The target was the HTH-type transcriptional repressor Bm3R1.

Target sequence: MGKREDILTATLELITEEGLQSVTFAKIFKRANVGSGTLYNYFQNKEELVNALYKEIIRHMSDFCIQNYDPAAPLYERFKFFLKKIADFSIAYPKEHWLVDNFSHSPYISEELRNIEDPTMKEFFAVILEGQKQGLIREMDIMLCCSIAGGIVTSVIKGYLNGKYLLTEVEIQQTIEACWKAVKV

Starting binder: GERYSAEDGDIYYFVRKVGDDYEINVDDPDNWWDQKWIYAKVKKIDENTAEATFEYQGETKTIIVERENQ

Predicted structure:
């Protein structure tokens, strides 16, 4: 694992432990076990570092969610696939999910990064649009549809990660069904 | 290249040479949104220490910094 990745990992750990405002380069290079000069060779300030971390997490989540996607599957199966992947990612990588959820609207994330084209998100938008054209999904803003369905999943996972209830495959499927009921005609 | 640092409480200072000039980066937890490279005048005291003078938050600041090993 390279020094850049060690710095990013340490930064994610510190942000989730202490919050962004409490995290300093001194804490980061100590946690990452790298020299201060090495840190400045990769990142000129905390803003650049946080944006790089956010970009890496978005790429990781995108790659995870598209893995084994079958675009020829029936519409409902494709809808369920993406929501299941979001749930699985959030359970497997809770710190990465937390950062995306808390920083996606932060002024510290550049406009370019917030608007970056994500191939996986494009595929989910296409599923929503197809469902709308078929009269199966309500005619509303596609981003709003995605926010409603994704919001249900992330809220349910948050409760599970906070220990409020168990979440078996049965409850995950019930959650995905609730997402469908929220956006269907 | 030529580098120095200092720590004062939670604030970390890092100085580097860029061409004929020096720049300082101030990692201040109470001002993290404005972390950037700032021009610094560096006056060498001895082989391992220097005095760095720079403008920070509207004030002229002078600190003692220690030479970094590479």
């Amino acid at each position: 694992m390279g020094k850049r990745e060690d710095i990013l990992t340490a930064t994610l750990e510190l942000i989730t432990e202490e919050g962004l405002q409490s995290v300093t380069f001194a804490k980061i290079f100590k946690r990452a076990n790298v020299g201060s000069g090495t840190l400045y060779n990769y990142f000129q300030n905390k803003e650049e570092l946080v944006n790089a971390l956010y970009k890496e997490i978005i790429r990781h989540m995108s790659d995870f969610c598209i893995q084994n996607y079958d675009p020829a599957a029936p519409l409902y199966e494709r809808f369920k696939f993406f929501l299941k992947k979001i749930a699985d990612f959030s359970i497997a990588y809770p710190k990465e999910h937390w950062l995306v959820d808390n920083f996606s609207h932060s002024p510290y994330i550049s406009e370019e990064l917030r608007n970056i084209e994500d191939p996986t998100m494009k595929e989910f938008f296409a599923v929503i649009l197809e469902g709308q054209k078929q009269g199966l999904i309500r005619e509303m803003d596609i981003m709003l549809c995605c926010s409603i369905a994704g919001g249900i999943v992330t809220s349910v996972i948050k409760g599970y990660l906070n220990g409020k209830y168990l979440l078996t495959e049965v409850e995950i499927q019930q959650t995905i069904e609730a997402c469908w009921k929220a956006v269907k005609v | 290249g030529e580098r120095y640092s200092a720590e004062d409480g939670d604030i970390y200072y890092f100085v580097r040479k860029v061409g004929d000039d020096y720049e300082i980066n101030v990692d201040d937890p109470d001002n993290w949104w404005d972390q950037k490279w700032i021009y610094a005048k560096v006056k060498k005291i001895d082989e391992n220490t220097a005095e760095a003078t720079f403008e920070y938050q509207g004030e002229t600041k002078t600190i003692i910094v220690e030479r970094e090993n590479q």

All the structures and changes in binding you'll hear about were computed predictions, not measurements.

What N25G did to predicted binding was weaken it. On the binder's third strand, Asn25 had rested against target Tyr40 and hydrogen-bonded to the backbone of target Gln44. Glycine has no side chain for either job and tends to destabilize strands, which may explain the loss.

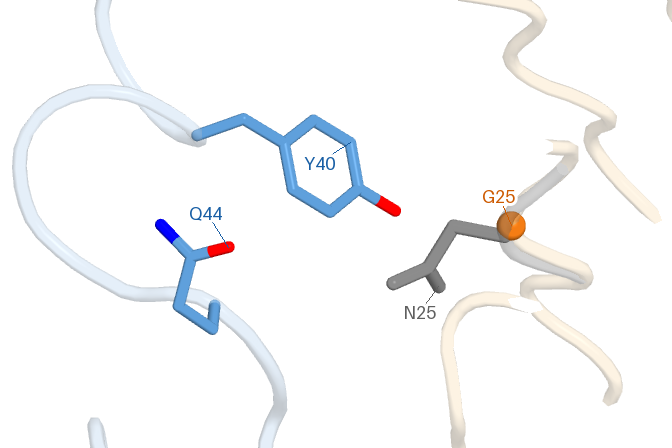
N25G is shown near target Tyr40 and Gln44, with the old side chain in gray, the new residue in orange and target residues in blue. Here and below, any dashes link polar atoms that lie close in one sampled model; the text follows the consensus of the predictions, so the two can differ.

The next candidate, R3Q with Q35L, left predicted affinity about where it was and wasn't kept. Binder Arg3, on the first strand, had only grazed target Gly37 and Asn41, while loop residue Gln35 had hydrogen-bonded to target Asn45 and Lys46. The Asn45 bond used the binder's backbone, so leucine might have preserved it, though no reliable structure showed this.

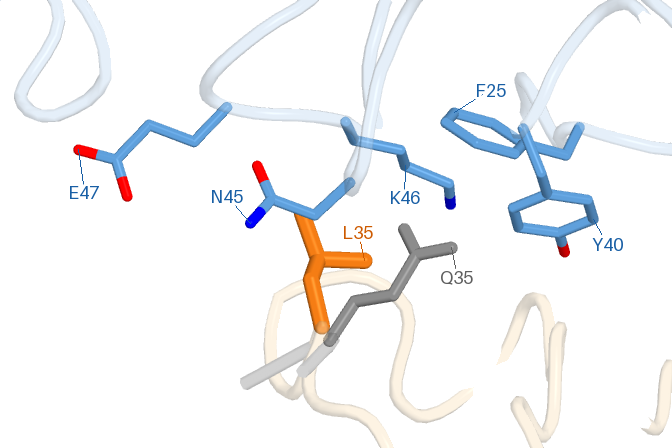
Q35L is shown with target Asn45, Lys46 and Glu47.

P29N with E68R was predicted to bind more loosely than the baseline. In the binder's loops, Pro29 had leaned on target Thr24, and Glu68 had hydrogen-bonded to target Ser36. Losing either proline's rigidity or glutamate's hydrogen-bond acceptor could have been responsible.

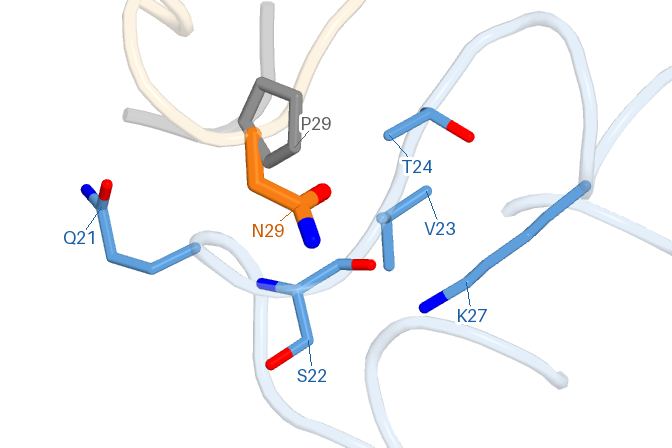
P29N appears beside target Gln21, Val23 and Thr24.

When E7D and F14R were applied, modelled binding weakened. Binder Glu7, on the first strand, had formed a salt bridge with target Lys30, and Phe14, on the second, had covered target Ser36, Gly37 and Tyr40. Aspartate may have fallen short of the lysine, or charged arginine may have suited the ring's old site poorly.

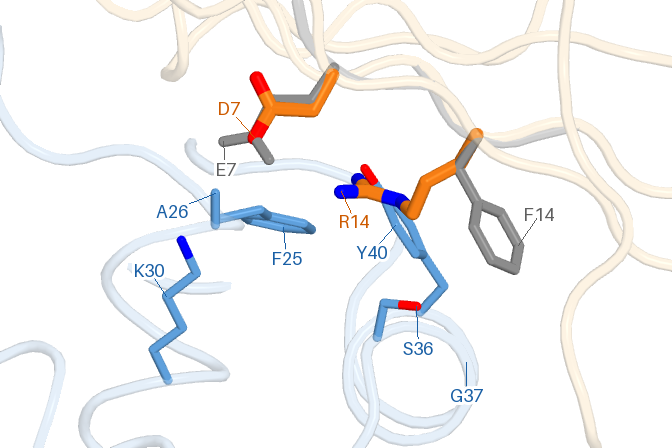
E7D and F14R are overlaid on the earlier pose near target Lys30, Ser36 and Tyr40.

My read on Y12H with F14Y was a predicted loss in affinity. The binder's second-strand Tyr12 had touched target Ala26, Phe29 and Ser36, hydrogen-bonding to the serine. Histidine offered that partly nonpolar patch a smaller, more polar ring, while position 14 gained a hydroxyl to accommodate. Either could have hurt.

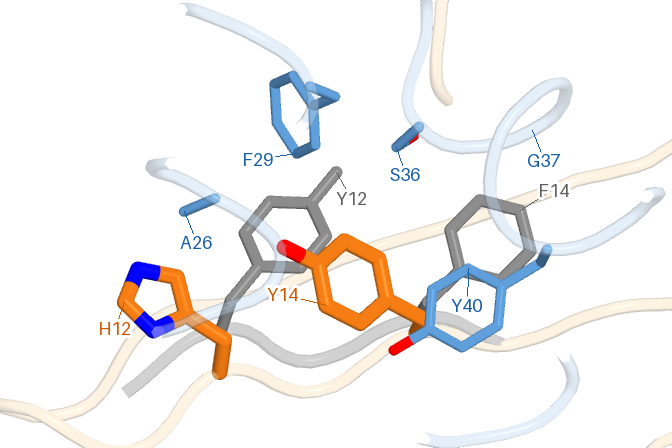
Y12H and F14Y are shown with target Ala26, Phe29, Ser36 and Tyr40.

E7L with F14K came out as a predicted impairment. Leucine could not keep the salt bridge to target Lys30, and lysine put a charge where the binder's ring had met target Tyr40. Both were plausible costs, and the starting design remained the baseline.

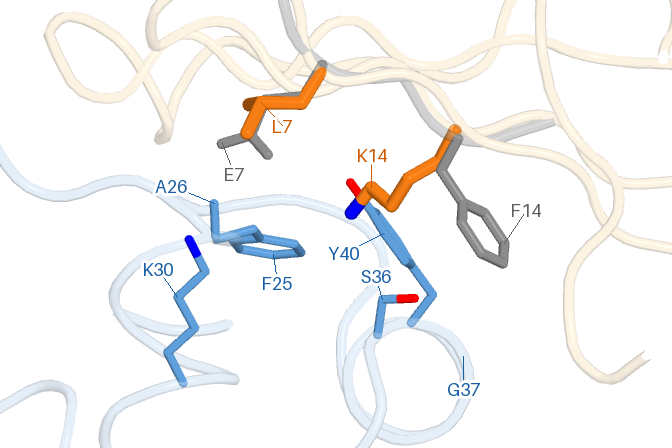
E7L and F14K are overlaid on the earlier pose near target Lys30 and Tyr40.

What F14M and P29T did to predicted binding was strengthen it, and both entered the baseline. Flexible, nonpolar Met14 kept the contact with target Tyr40, while Thr29 only brushed target Gln21, Val23 and Thr24. Binder Arg3 settled against target Gly37, binder Tyr12 traded target Ser36 for Tyr40, and binder Asp27 lost its packing against target Phe25. The gain may have come from this resettling, but neither substitution could be credited alone.

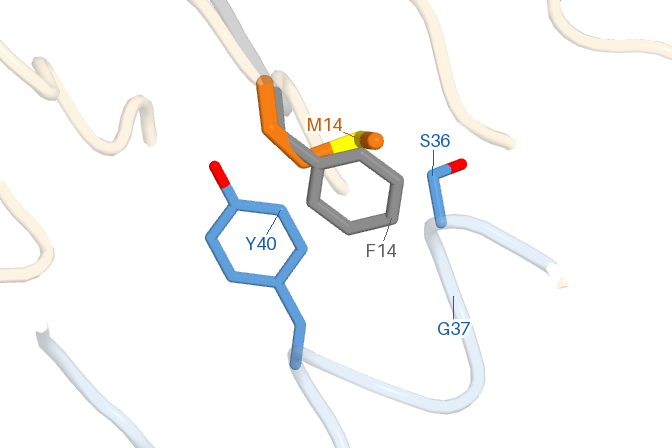
F14M is shown beside target Ser36, Gly37 and Tyr40.

W32Y lowered predicted affinity and was set aside. The binder's loop residue Trp32 had lain against target Leu20, Lys46 and Tyr108 and hydrogen-bonded to target Gln21. In this setting, the smaller ring perhaps could not span the same partners.

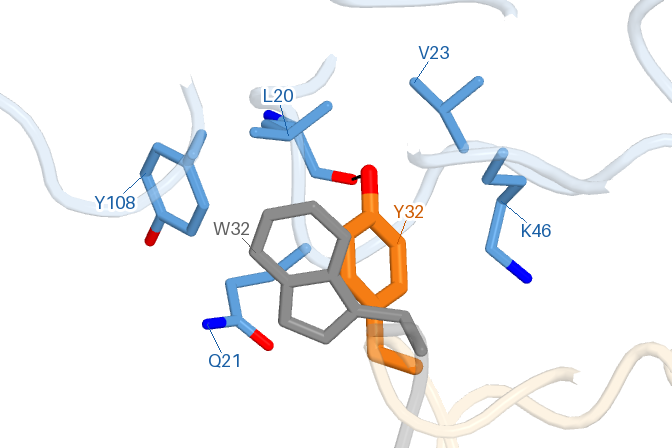
W32Y appears among target Leu20, Gln21, Lys46 and Tyr108.

Y12F with W33F was predicted to bind more tightly than the baseline, and the pair was carried forward. Without the hydroxyl, binder Phe12 kept target Ala26, Phe29 and Tyr40 and added Ser36. In the loop, Trp33 had touched target Glu47 and Tyr108, whereas Phe33 met Pro107 and Tyr108. Plain nonpolar rings may have fitted these surfaces better. Binder Arg3 also gained a hydrogen bond to the backbone of target Gly37, and binder Asp27 again rested on target Phe25.

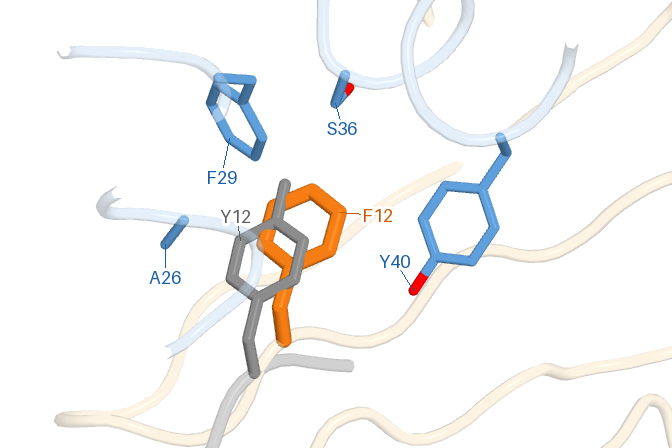
Y12F is shown with target Ala26, Phe29, Ser36 and Tyr40.

When D27V was applied, modelled binding weakened sharply. The binder's third-strand Asp27 had nestled against target Thr24, Phe25 and Lys46, accepting a hydrogen bond from the Phe25 backbone and forming a salt bridge with Lys46. Valine can make neither polar interaction, the likely reason for so large a loss.

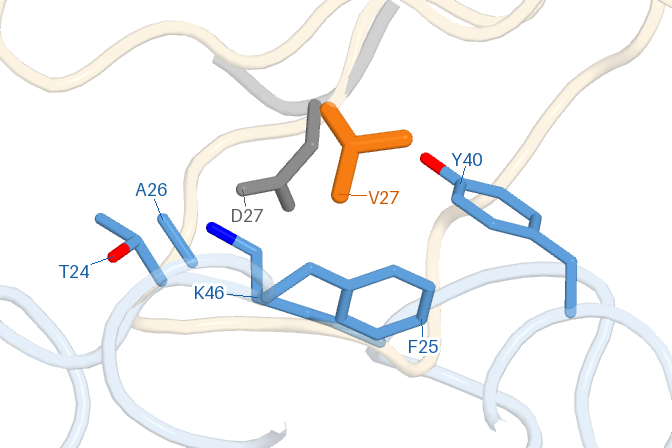
D27V is overlaid on the earlier pose near target Thr24, Phe25 and Lys46.

My read on W32Y, tried again on the newer baseline, was a large predicted gain in affinity, and it was kept. By then, binder Trp32 lacked its bond to target Gln21 and lay against target Leu20, Lys46, Glu47, Val50 and Tyr108. Tyrosine kept those neighbours and added a hydrogen bond to the Tyr108 backbone, although binder Asp27 lost its packing against Lys46.

Why had the same substitution gone both ways? The backgrounds differed only by Y12F and W33F. My inference was that the smaller neighbour at position 33 helped seat the tyrosine, though position 12 could also have contributed.

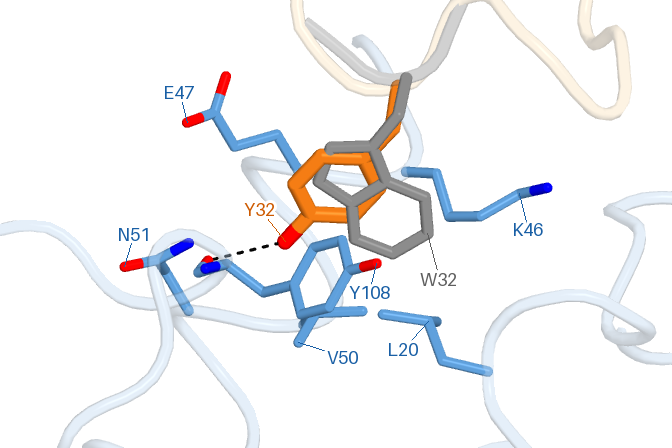
W32Y appears among target Leu20, Glu47, Val50 and Tyr108.

D27I with Y32E came out as a severe predicted impairment. Isoleucine removed the carboxylate that had engaged target Phe25 and Lys46, and glutamate replaced the ring lying against target Leu20 and Val50 with a charge. Each site plausibly received the opposite of the chemistry it favored.

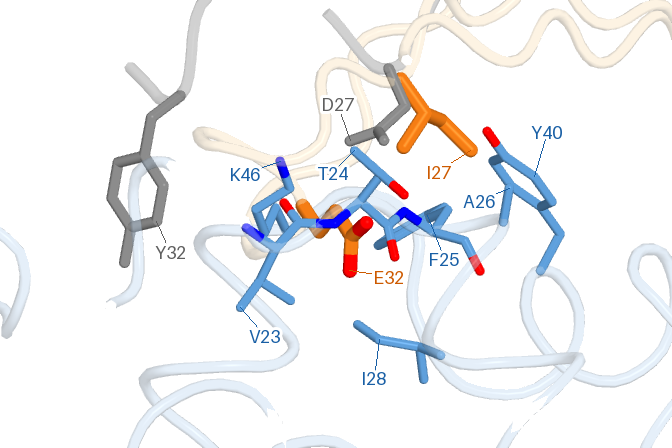
D27I and Y32E are overlaid on the earlier pose with target Thr24, Phe25 and Lys46.

What R3Y and Y32F did to predicted binding was weaken it greatly. Binder Tyr3 kept a hydrogen bond to target Asn41 but lost arginine's hold on target Gly37. Binder Phe32 kept all the ring's neighbours but lost the bond to the backbone of target Tyr108. This suggested that packing alone was insufficient, although the cost could not be assigned to either substitution.

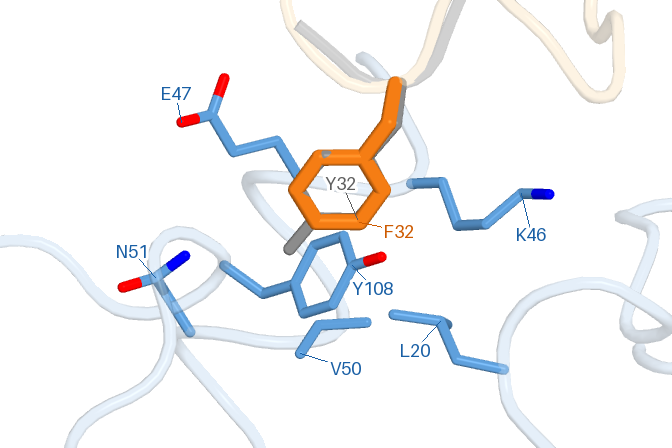
Y32F is shown with target Leu20, Lys46, Val50 and Tyr108.

D10N with F12Y reduced predicted affinity. Binder loop position 10 went from skimming target Thr24 to skimming Gln21, Ser22 and Lys27 as well, while position 12 exchanged target Ser36 for Ala26. Elsewhere, binder Thr29 gained contact with target Gln21, and binder Tyr32 lost target Val50. The restored hydroxyl may have shifted the fit, but the contacts gave no clear explanation.

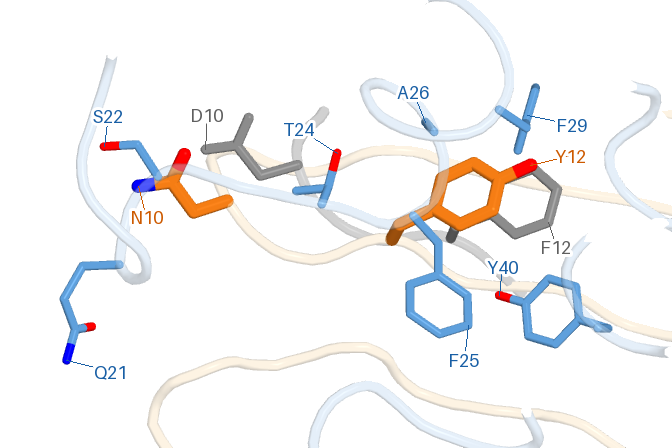
D10N and F12Y are shown near target Thr24, Ala26, Phe29 and Tyr40.

D28H with I63V was predicted to bind more tightly, and both joined the baseline. In the binder's loop, Asp28 had hardly reached target Lys46, whereas His28 hydrogen-bonded to it through its own backbone, hinting at a change in loop placement. Binder Phe12 gained contact with target Ala26, and binder Asp27 added contact with target Thr24 and a bond to the Ala26 backbone. Position 63, on the sixth strand, made no lasting target contact before or after, so any contribution was presumably indirect.

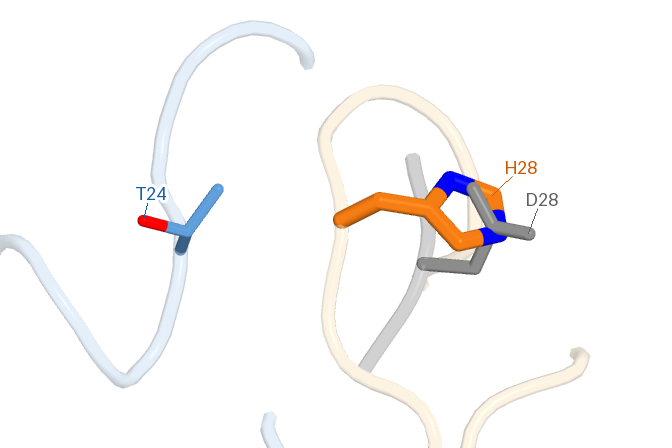
D28H is shown with target Thr24.

That candidate also stood as the baseline for M14Y with D27E, and when these were applied, modelled binding fell steeply. Binder Met14 had lain against target Ser36 and Tyr40, where tyrosine may have been too bulky. Glutamate kept the charge of binder Asp27, but its extra length may have spoiled the bonds to the backbone of target Phe25 and Ala26. No dependable structure was available to settle it.

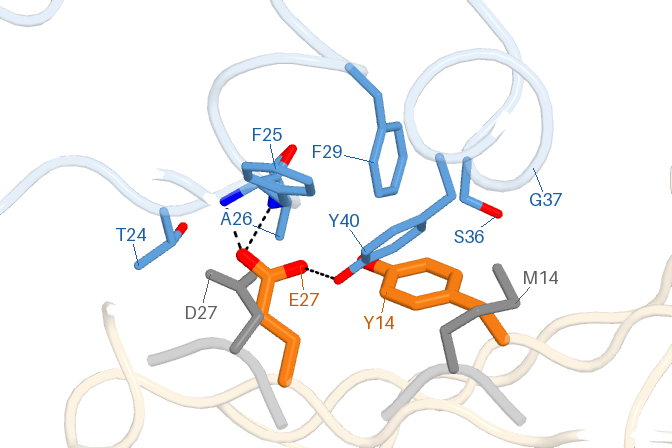
M14Y and D27E appear with target Phe25, Ala26, Ser36 and Tyr40.

The best design overall carried Y12F, F14M, D28H, P29T, W32Y, W33F and I63V. Its interface was modelled with confidence, and it was predicted to bind far better than the start.

Final binder: GERYSAEDGDIFYMVRKVGDDYEINVDHTDNYFDQKWIYAKVKKIDENTAEATFEYQGETKTVIVERENQ

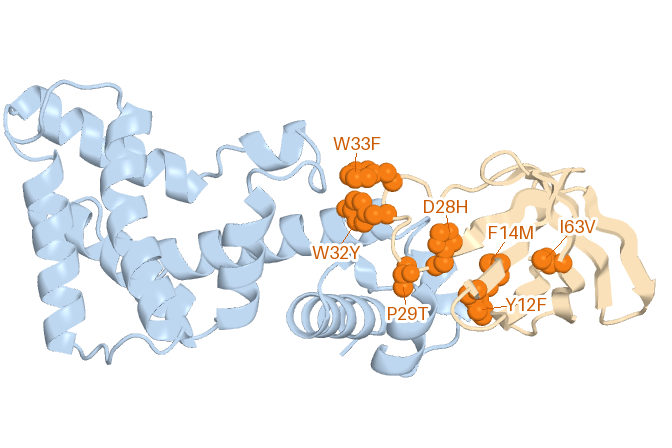
The final complex is shown with the target in pale blue, the binder in pale orange and the substituted side chains as orange spheres.

So what did this target want? Most clearly, the predictions favored aspartate at binder position 27, a short acid that reached both target Lys46 and the backbone of Phe25 and Ala26. They also favored tyrosine at 32, with its ring against target Leu20 and Val50 and hydrogen bonds to Asn51 and the Tyr108 backbone, but only once phenylalanines occupied binder positions 12 and 33.

Around target Tyr40, they favored nonpolar Phe12 and Met14 on the binder, though that evidence came from paired substitutions, along with Asn25, which also bonded to target Gln44. The supporting contacts ran from binder Arg3 to target Gly37 and Asn41, binder Glu7 to target Lys30, binder Gln35 to target Asn45 and Lys46, and binder Trp37 to target Tyr40 and Gln44.

The predictions argued against glycine at binder position 25 and valine at 27. More tentatively, because these came in pairs, they disfavored isoleucine or glutamate at 27, a positive charge or tyrosine at 14, a polar ring at 12, and giving up either the ring or the hydroxyl of Tyr32.